# Side-chain substitutions in a helical minibinder against ZipA

A helix that lies against a β-sheet has to fit its side chains to a fairly shallow surface while accommodating the polar groups around it. The site studied here, on the bacterial cell division protein ZipA, posed this problem with a mixture of aromatic, aliphatic and charged residues spread over strands and loops. The binder was an 88-residue, three-helix minibinder. All structures and outcomes reflect a computational view of the interface, and none was measured in a laboratory.

Target sequence: MAQEFKAPDMIVTVRLTGRGSATFGGESLLLALQAEGLRHGQFGIFHRHDSADEAQVLFSVASLAEPGSFDLSSMSAMRFPGVSIFLTIPGPRDALTAFDAMLSTAHALATSLDGELLDEHGSRLSIQRERFLREEVIQLRHRRPAS

Starting binder: NEELEDLIAFMRKVIRRFRRSIAAGDVNAGTSFILRFLIRLFKKGYAQFAKKVEESGDEEDEELLEIAEELIEEAEEILEEMRRRRRR

Modelled complex:
């Protein structure tokens, strides 16, 4: 069922990479994504669906390697330099709830895969940077453009 | 139509962001995929509004649709530029 489009105000992106020049094994990456409740789907990337409405996507995960999507038939035999984890605001859930869910998943993946989280600019995603991003999401929630 | 104006404003913000990515050399496949994903959202929004505007016939909204179409084309040009820069 097609959902009525609403233009996003913001896109939030973090990256998960191996430490240094390390890469992730594709089987390990696939298992980690699945353990975090992500499913491969639209556009050939992984999505976390809203538990209340499975048609809605909370956030998504794309490959940092060309072409950005994942081919499940070959993924287990490949290695990956990392992934981008992203969402748009507004989405199907409260923006802060969605942001917190995405960051929780990002941290779980980093732990499981022994990787590093980076911000959208490629700098280390410090706790201070996470708090700054969270405050931006909070400020966006309080802004209400006329509709 | 405020919703269509919101889409246009978001498209412009995205275009500016990804032009900065190109300038900074951030053209990897993951960054490009995010832009490709956003272009699909732009096109979905465009199609929905085009249908509503066709039904209403509002001339101002027709002009906004033309702007949105041009911005989609600009976003696609940025995406292709990122791909070219990834090739050595």

Every substitution was made in the binder. Each variant was built on, and compared with, the best design then available, termed the baseline.

## Gln48 to Pro and Arg86 to Gln

Changing Gln48 to Pro and Arg86 to Gln had a negative predicted effect. Gln48, in helix 2, had rested against target Glu4 and Phe5 and hydrogen-bonded to the latter's backbone, while Arg86, in helix 3, had formed a salt bridge with target Glu66. The variant could not be placed reliably on the target, so its contacts were unknown. Proline lacks an amide hydrogen and may have distorted the helix. The starting design remained the baseline.

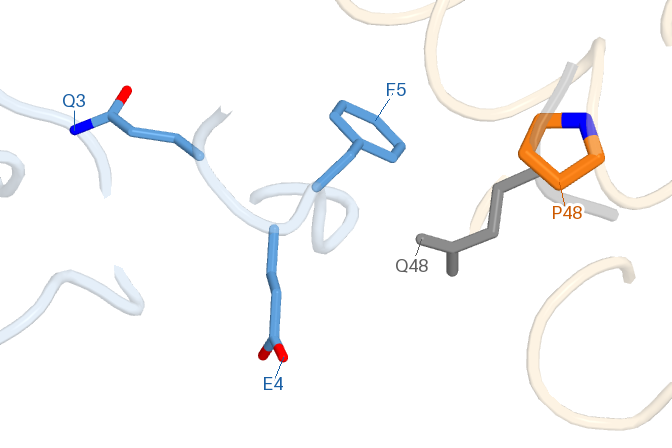
Gln48 to Pro near target Gln3, Glu4 and Phe5, with the old side chain gray, the new one orange and target residues blue. In every panel, a dashed line is a polar contact in that particular model; some don't hold up in repeat predictions, and the text doesn't count them.

## Glu2 to Ile and Phe33 to Met

With Glu2 changed to Ile and Phe33 to Met, predicted binding was greatly improved. Position 2, in helix 1, had only grazed the target's C-terminus and now made no stable contact. In helix 2, Met33 kept the phenylalanine's contacts with target Ile45, Ala62, Gly68 and Ser69, and also reached target Phe43. A flexible, unbranched chain plausibly followed this surface better than a rigid ring, although the substitutions were not tested separately.

Elsewhere, binder Phe10 moved from target Met10 to Ile11, and binder Arg17 gained contacts with target Ile11 and Thr13. This variant became the baseline.

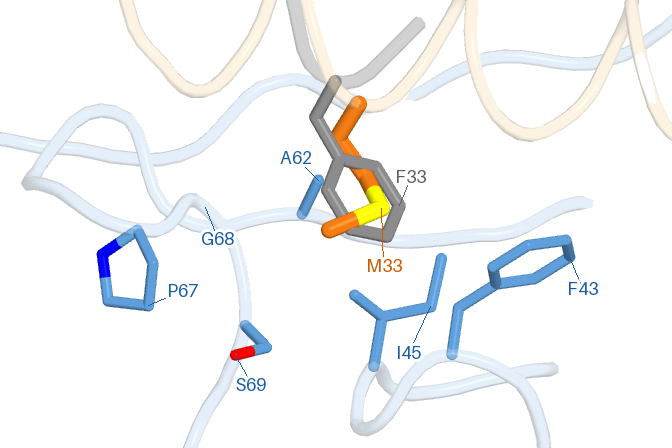
Phe33 to Met among target Phe43, Ile45, Ala62, Gly68 and Ser69.

## Ala29 to Gly and Phe37 to Tyr

The variant combining Ala29 to Gly with Phe37 to Tyr outperformed the baseline in silico. Ala29, early in helix 2, had touched target Glu66 and Pro67, whereas Gly29 formed a backbone-to-backbone hydrogen bond with target Leu64. Removing the methyl group may have let the main chains approach each other. Tyr37 lay against target Phe43 and Phe86 as phenylalanine had, with no evident partner for its hydroxyl. Both substitutions were carried forward.

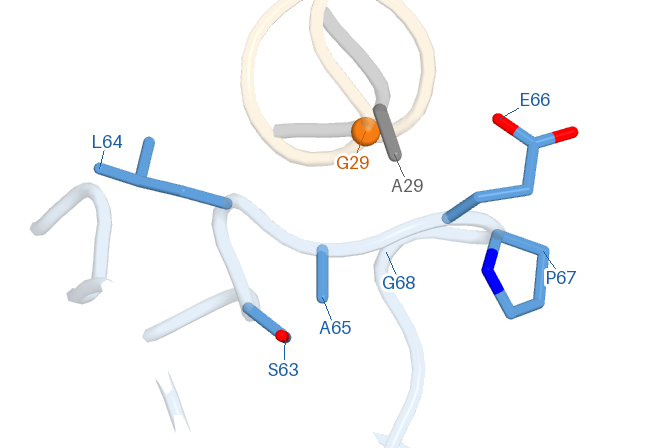
Ala29 to Gly beside the target segment from Ser63 to Gly68.

## Arg17 to Glu and Leu41 to Ile

Predicted binding was essentially unchanged by Arg17 to Glu together with Leu41 to Ile. From helix 1, Arg17 had hydrogen-bonded to target Thr13 and the Ile11 backbone and paired with target Glu120; glutamate merely brushed Ile11. In helix 2, Ile41 sat more closely against target Phe5 and Pro8 than leucine had. Either this packing offset the loss or the arginine's contacts were worth little. Neither change was kept.

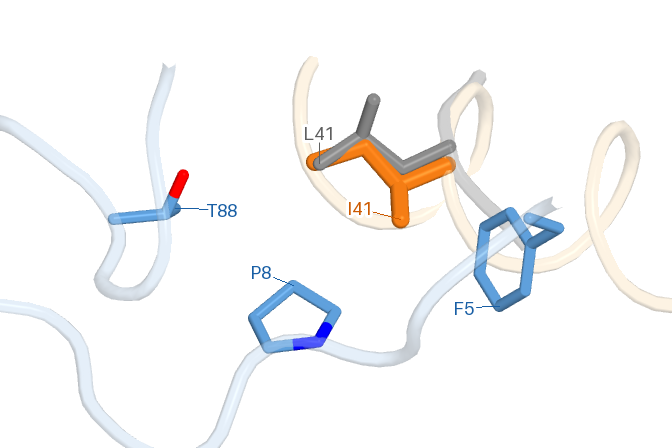
Leu41 to Ile near target Phe5, Pro8 and Thr88.

## Ser21 to His and Leu38 to Ala

Ser21 to His with Leu38 to Ala had a roughly neutral predicted effect. His21, in helix 1, reached target Glu120, where serine had made no lasting contact. Ala38, in helix 2, gave up most of the leucine's packing against target Ile11, but binder Ile34 now touched that residue and may have compensated. The baseline was retained.

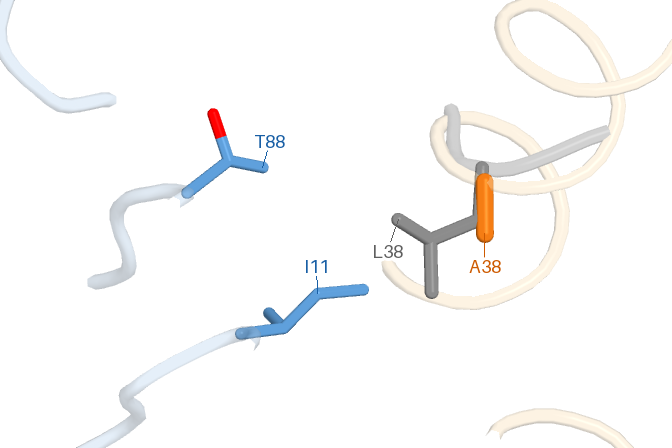
Leu38 to Ala near target Ile11 and Thr88.

## Lys52 to Glu and Arg86 to His

A variant carrying Lys52 to Glu and Arg86 to His performed about as well as the baseline in silico and was not adopted. Reversing the charge at position 52, in helix 2, removed a salt bridge with target Glu4. His86 still lay against target Glu66 but no longer formed an ion pair. Such peripheral pairs probably contributed little, since water competes well for exposed charges.

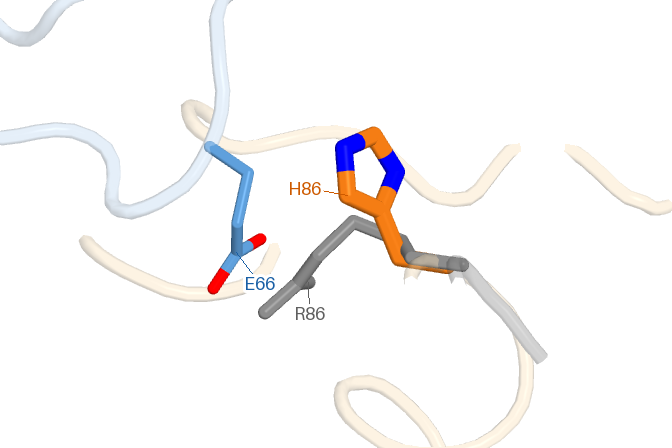
Arg86 to His beside target Glu66.

## Asn28 to Gln and Met33 to Leu

After Asn28 to Gln and Met33 to Leu, predicted binding was sharply reduced. Position 28, in the loop before helix 2, skimmed the target with either amide. Leu33 kept target Ile45, Gly68 and Ser69 but lost Phe43 and Ala62. The bond from binder Gly29 to target Leu64 also disappeared, as did the contact of binder Arg36 with target Phe43. Leucine's shorter, forked chain may have changed how the helix was seated, despite being similarly hydrophobic. The variant was discarded.

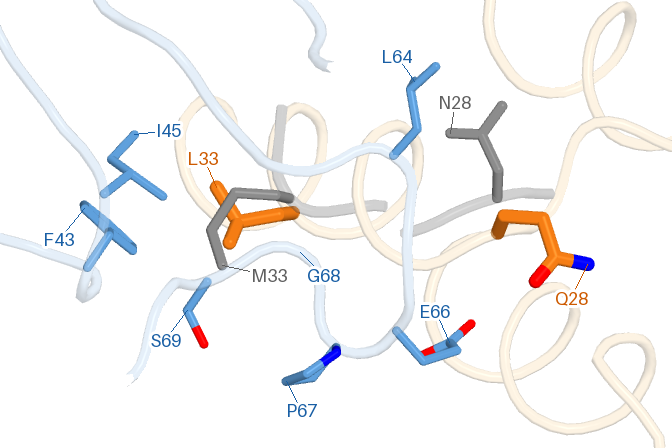
Met33 to Leu and Asn28 to Gln, with target Phe43, Ile45, Leu64 and Glu66.

## Arg17 to Glu, Gly25 to Asn, Arg36 to Glu and Leu41 to Ile

Combining Arg17 to Glu, Gly25 to Asn, Arg36 to Glu and Leu41 to Ile left predicted binding about the same. Glu17 again gave up the arginine's polar contacts, and Ile41 again met target Phe5 and Pro8. Loop position 25 stayed clear of the target. In helix 2, Glu36 leaned on target Phe43 as arginine had, suggesting that this contact did not need a positive charge. The baseline stood.

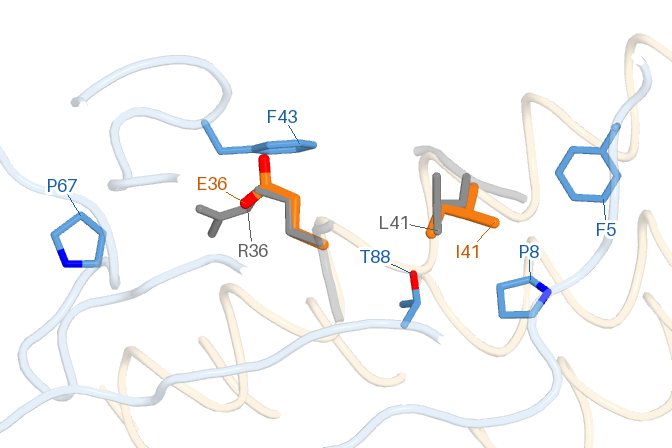
Leu41 to Ile and Arg36 to Glu, with target Phe5, Pro8 and Phe43.

## Phe10 to Val and Arg40 to Met

The predicted effect of Phe10 to Val with Arg40 to Met was negative. Phe10, in helix 1, had covered target Pro8, Asp9 and Ile11, while valine touched Ala7 and Pro8 and fell short of the strand. Met40, in helix 2, preserved the contact with target Phe43. Loss of the broad aromatic surface therefore seemed the likelier cause. Both substitutions were dropped.

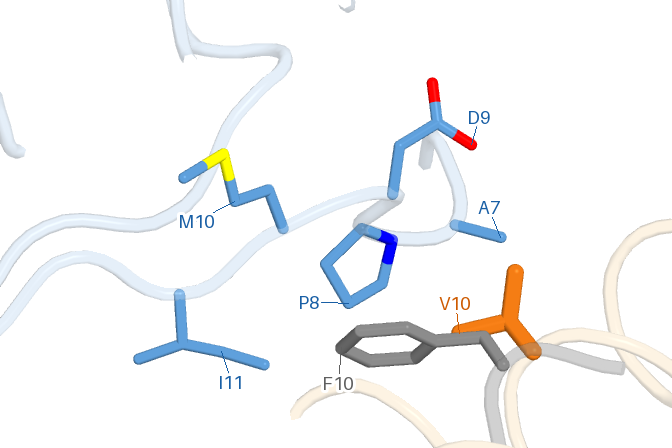
Phe10 to Val beside target Ala7, Pro8, Asp9 and Ile11.

## Leu38 to Phe and Arg86 to Tyr

With Leu38 changed to Phe and Arg86 to Tyr, the design underperformed in silico. Phe38 kept target Ile11 and extended to Thr88. Tyr86 exchanged the salt bridge with target Glu66 for a hydrogen bond to its backbone, and binder Ser32 also bonded to Glu66. These contacts did not explain the decline, though either ring might have caused crowding. The variant was set aside.

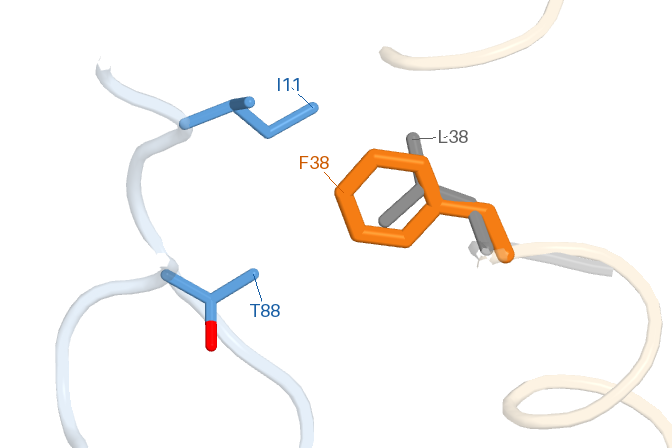
Leu38 to Phe near target Ile11 and Thr88.

## Phe10 to Asn and Met33 to Thr

Pairing Phe10 to Asn with Met33 to Thr had a strongly negative predicted effect. Asn10 hydrogen-bonded to the backbone of target Ala7 but lost Asp9 and Ile11. Thr33 bonded to the backbone of target Pro67 but lost Phe43 and Ser69. The new bonds apparently could not replace the packing of larger nonpolar side chains, and neither change was kept.

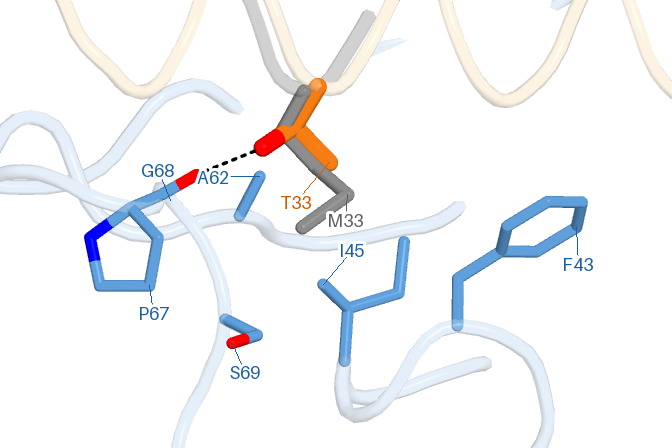
Met33 to Thr among target Phe43, Ile45, Ala62, Pro67 and Gly68.

## Asp6 to Gly and Met33 to Ile

Predicted binding was much reduced by Asp6 to Gly with Met33 to Ile. Position 6 was marginal to the interface before and after, although glycine could have loosened helix 1. Ile33 retained target Ile45, Ala62 and Gly68 but, like threonine, missed Phe43 and Ser69. This suggested that reach and shape mattered here beyond hydrophobicity. The baseline did not change.

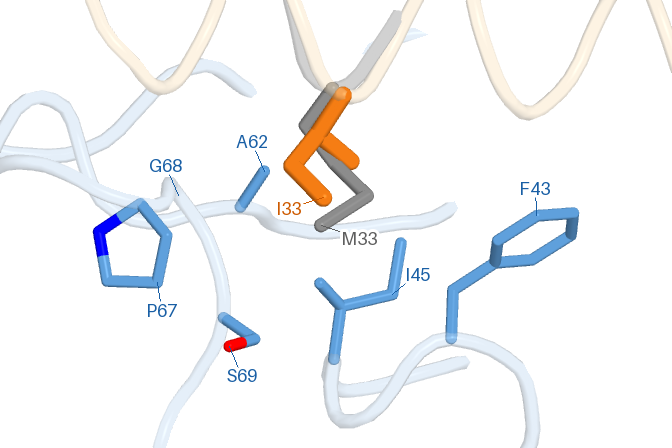
Met33 to Ile among target Phe43, Ile45, Ala62, Gly68 and Ser69.

## Met11 to Gln, Arg17 to Glu, Arg40 to His and Arg86 to Ala

Together, Met11 to Gln, Arg17 to Glu, Arg40 to His and Arg86 to Ala improved predicted binding. Position 11, in helix 1, had no persistent target contact in either form, and Glu17 lost all those of the arginine. His40 stayed against target Phe43. Ala86 touched target Glu66 without a salt bridge, while binder Ser32 gained a hydrogen bond to that glutamate.

The contacts offered no clear explanation, and Glu17 had brought no gain in earlier combinations. No single substitution could be credited, and all four entered the new baseline.

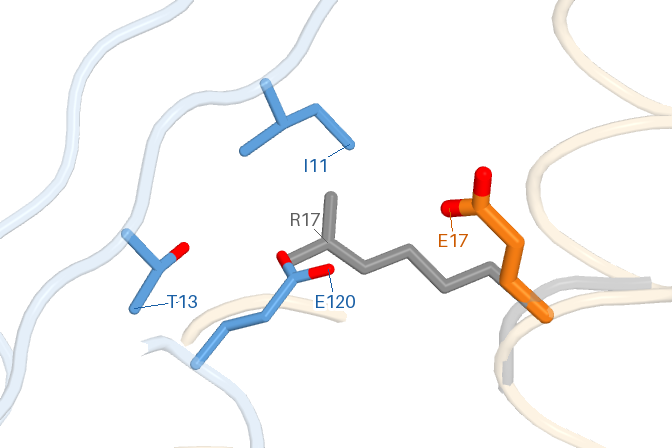
Arg17 to Glu near target Ile11, Thr13 and Glu120.

## Gly29 to Tyr and Met33 to Ala

The variant with Gly29 to Tyr and Met33 to Ala underperformed the new baseline in silico. Tyr29 lost the backbone bond to target Leu64 and only grazed target Ile11 and Arg15. Ala33 touched target Gly68 and formed a backbone bond with Pro67, but abandoned the rest of the methionine's site. The binder shifted, losing helix 1 contacts with target Phe5 and Asp9. Added bulk at a close approach, with an emptied site nearby, may have driven this movement. The variant was not pursued.

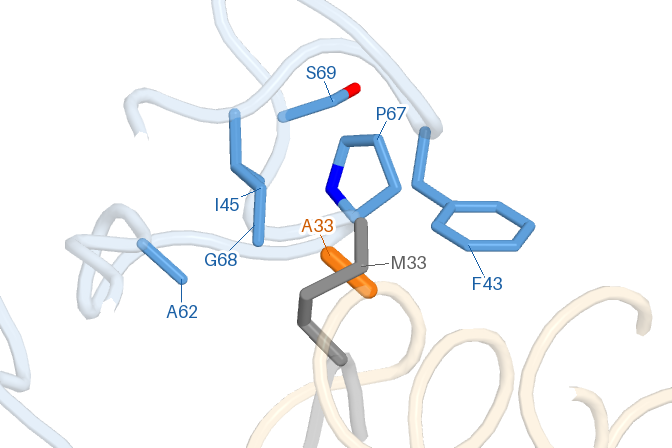
Met33 to Ala among target Phe43, Ile45, Ala62, Pro67 and Gly68.

## Phe10 to Tyr, Arg36 to Met, Leu41 to Thr and Gln48 to Asp

Phe10 to Tyr, Arg36 to Met, Leu41 to Thr and Gln48 to Asp jointly had a negative predicted effect. Tyr10 kept target Pro8 but traded Ile11 for Asp9. Met36 remained on target Phe43, and Thr41 met target Phe5 and Pro8. Asp48 still touched target Phe5 but lost both the bond to its backbone and the contact with Glu4, perhaps because aspartate is shorter and has no side-chain donor. Positions 10 and 48 were thus both plausible causes, and the baseline was kept.

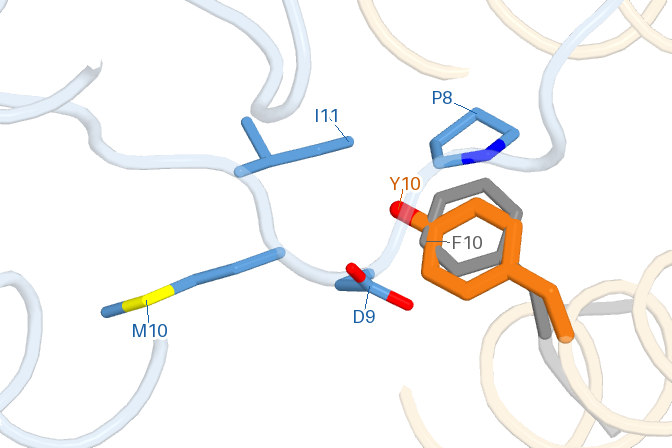
Phe10 to Tyr beside target Pro8, Asp9, Met10 and Ile11.

## Gly29 to Asp, Ile34 to Val, Leu41 to Phe and Phe49 to Asn

With Gly29 to Asp, Ile34 to Val, Leu41 to Phe and Phe49 to Asn, predicted binding fell steeply. Asp29 touched target Leu64 without the backbone bond, and binder Gly30 lost its own bond to target Ser63. Further along helix 2, Val34 kept target Phe86 but exchanged Thr13 for Ile11. Phe41 met target Phe5, from which Asn49 withdrew. Binder Met33 also lost target Phe43, consistent with a side chain at position 29 displacing the helix, though the other changes may have contributed. None was retained.

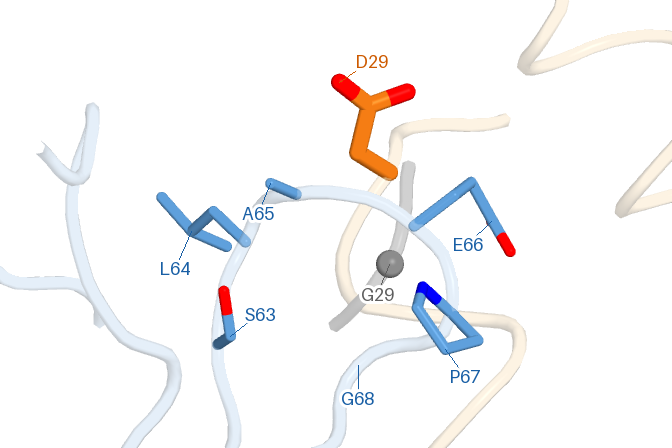
Gly29 to Asp beside target Ser63, Leu64, Ala65 and Glu66.

## The resulting design

The best design carried Glu2 to Ile, Met11 to Gln, Arg17 to Glu, Ala29 to Gly, Phe33 to Met, Phe37 to Tyr, Arg40 to His and Arg86 to Ala. It far outperformed the starting design in silico, and its interface was predicted with confidence.

Final binder: NIELEDLIAFQRKVIREFRRSIAAGDVNGGTSMILRYLIHLFKKGYAQFAKKVEESGDEEDEELLEIAEELIEEAEEILEEMRRRARR

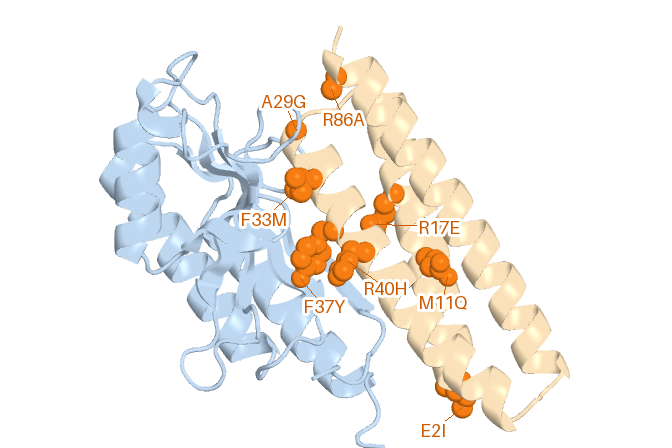
The final complex, with ZipA pale blue, the binder pale orange and side chains that differ from the start as orange spheres.

## What the predictions favored at this site

Helix 2 carried most of the interface. Although no substitution was tested alone, the predictions most consistently favored a long, unbranched nonpolar side chain at binder position 33, where methionine spanned target Phe43, Ile45, Ala62, Gly68 and Ser69. Glycine was favored at position 29, where it and binder Gly30 bonded to the backbone of target Leu64 and Ser63. Binder Ile34 and an aromatic residue at position 37 covered target Phe86. Toward the target's N-terminus, the favored designs kept binder Phe10 against Pro8 and Ile11, and binder Gln48 and Phe49 against Phe5.

The salt bridges from binder positions 17, 52 and 86 appeared dispensable, and positions 36 and 40 kept their contact with target Phe43 through varied side chains. The predictions argued against branched or small residues at position 33, side chains such as tyrosine or aspartate at position 29, and replacement of Phe10. More tentatively, they disfavored a ring at position 38 and proline or aspartate at position 48.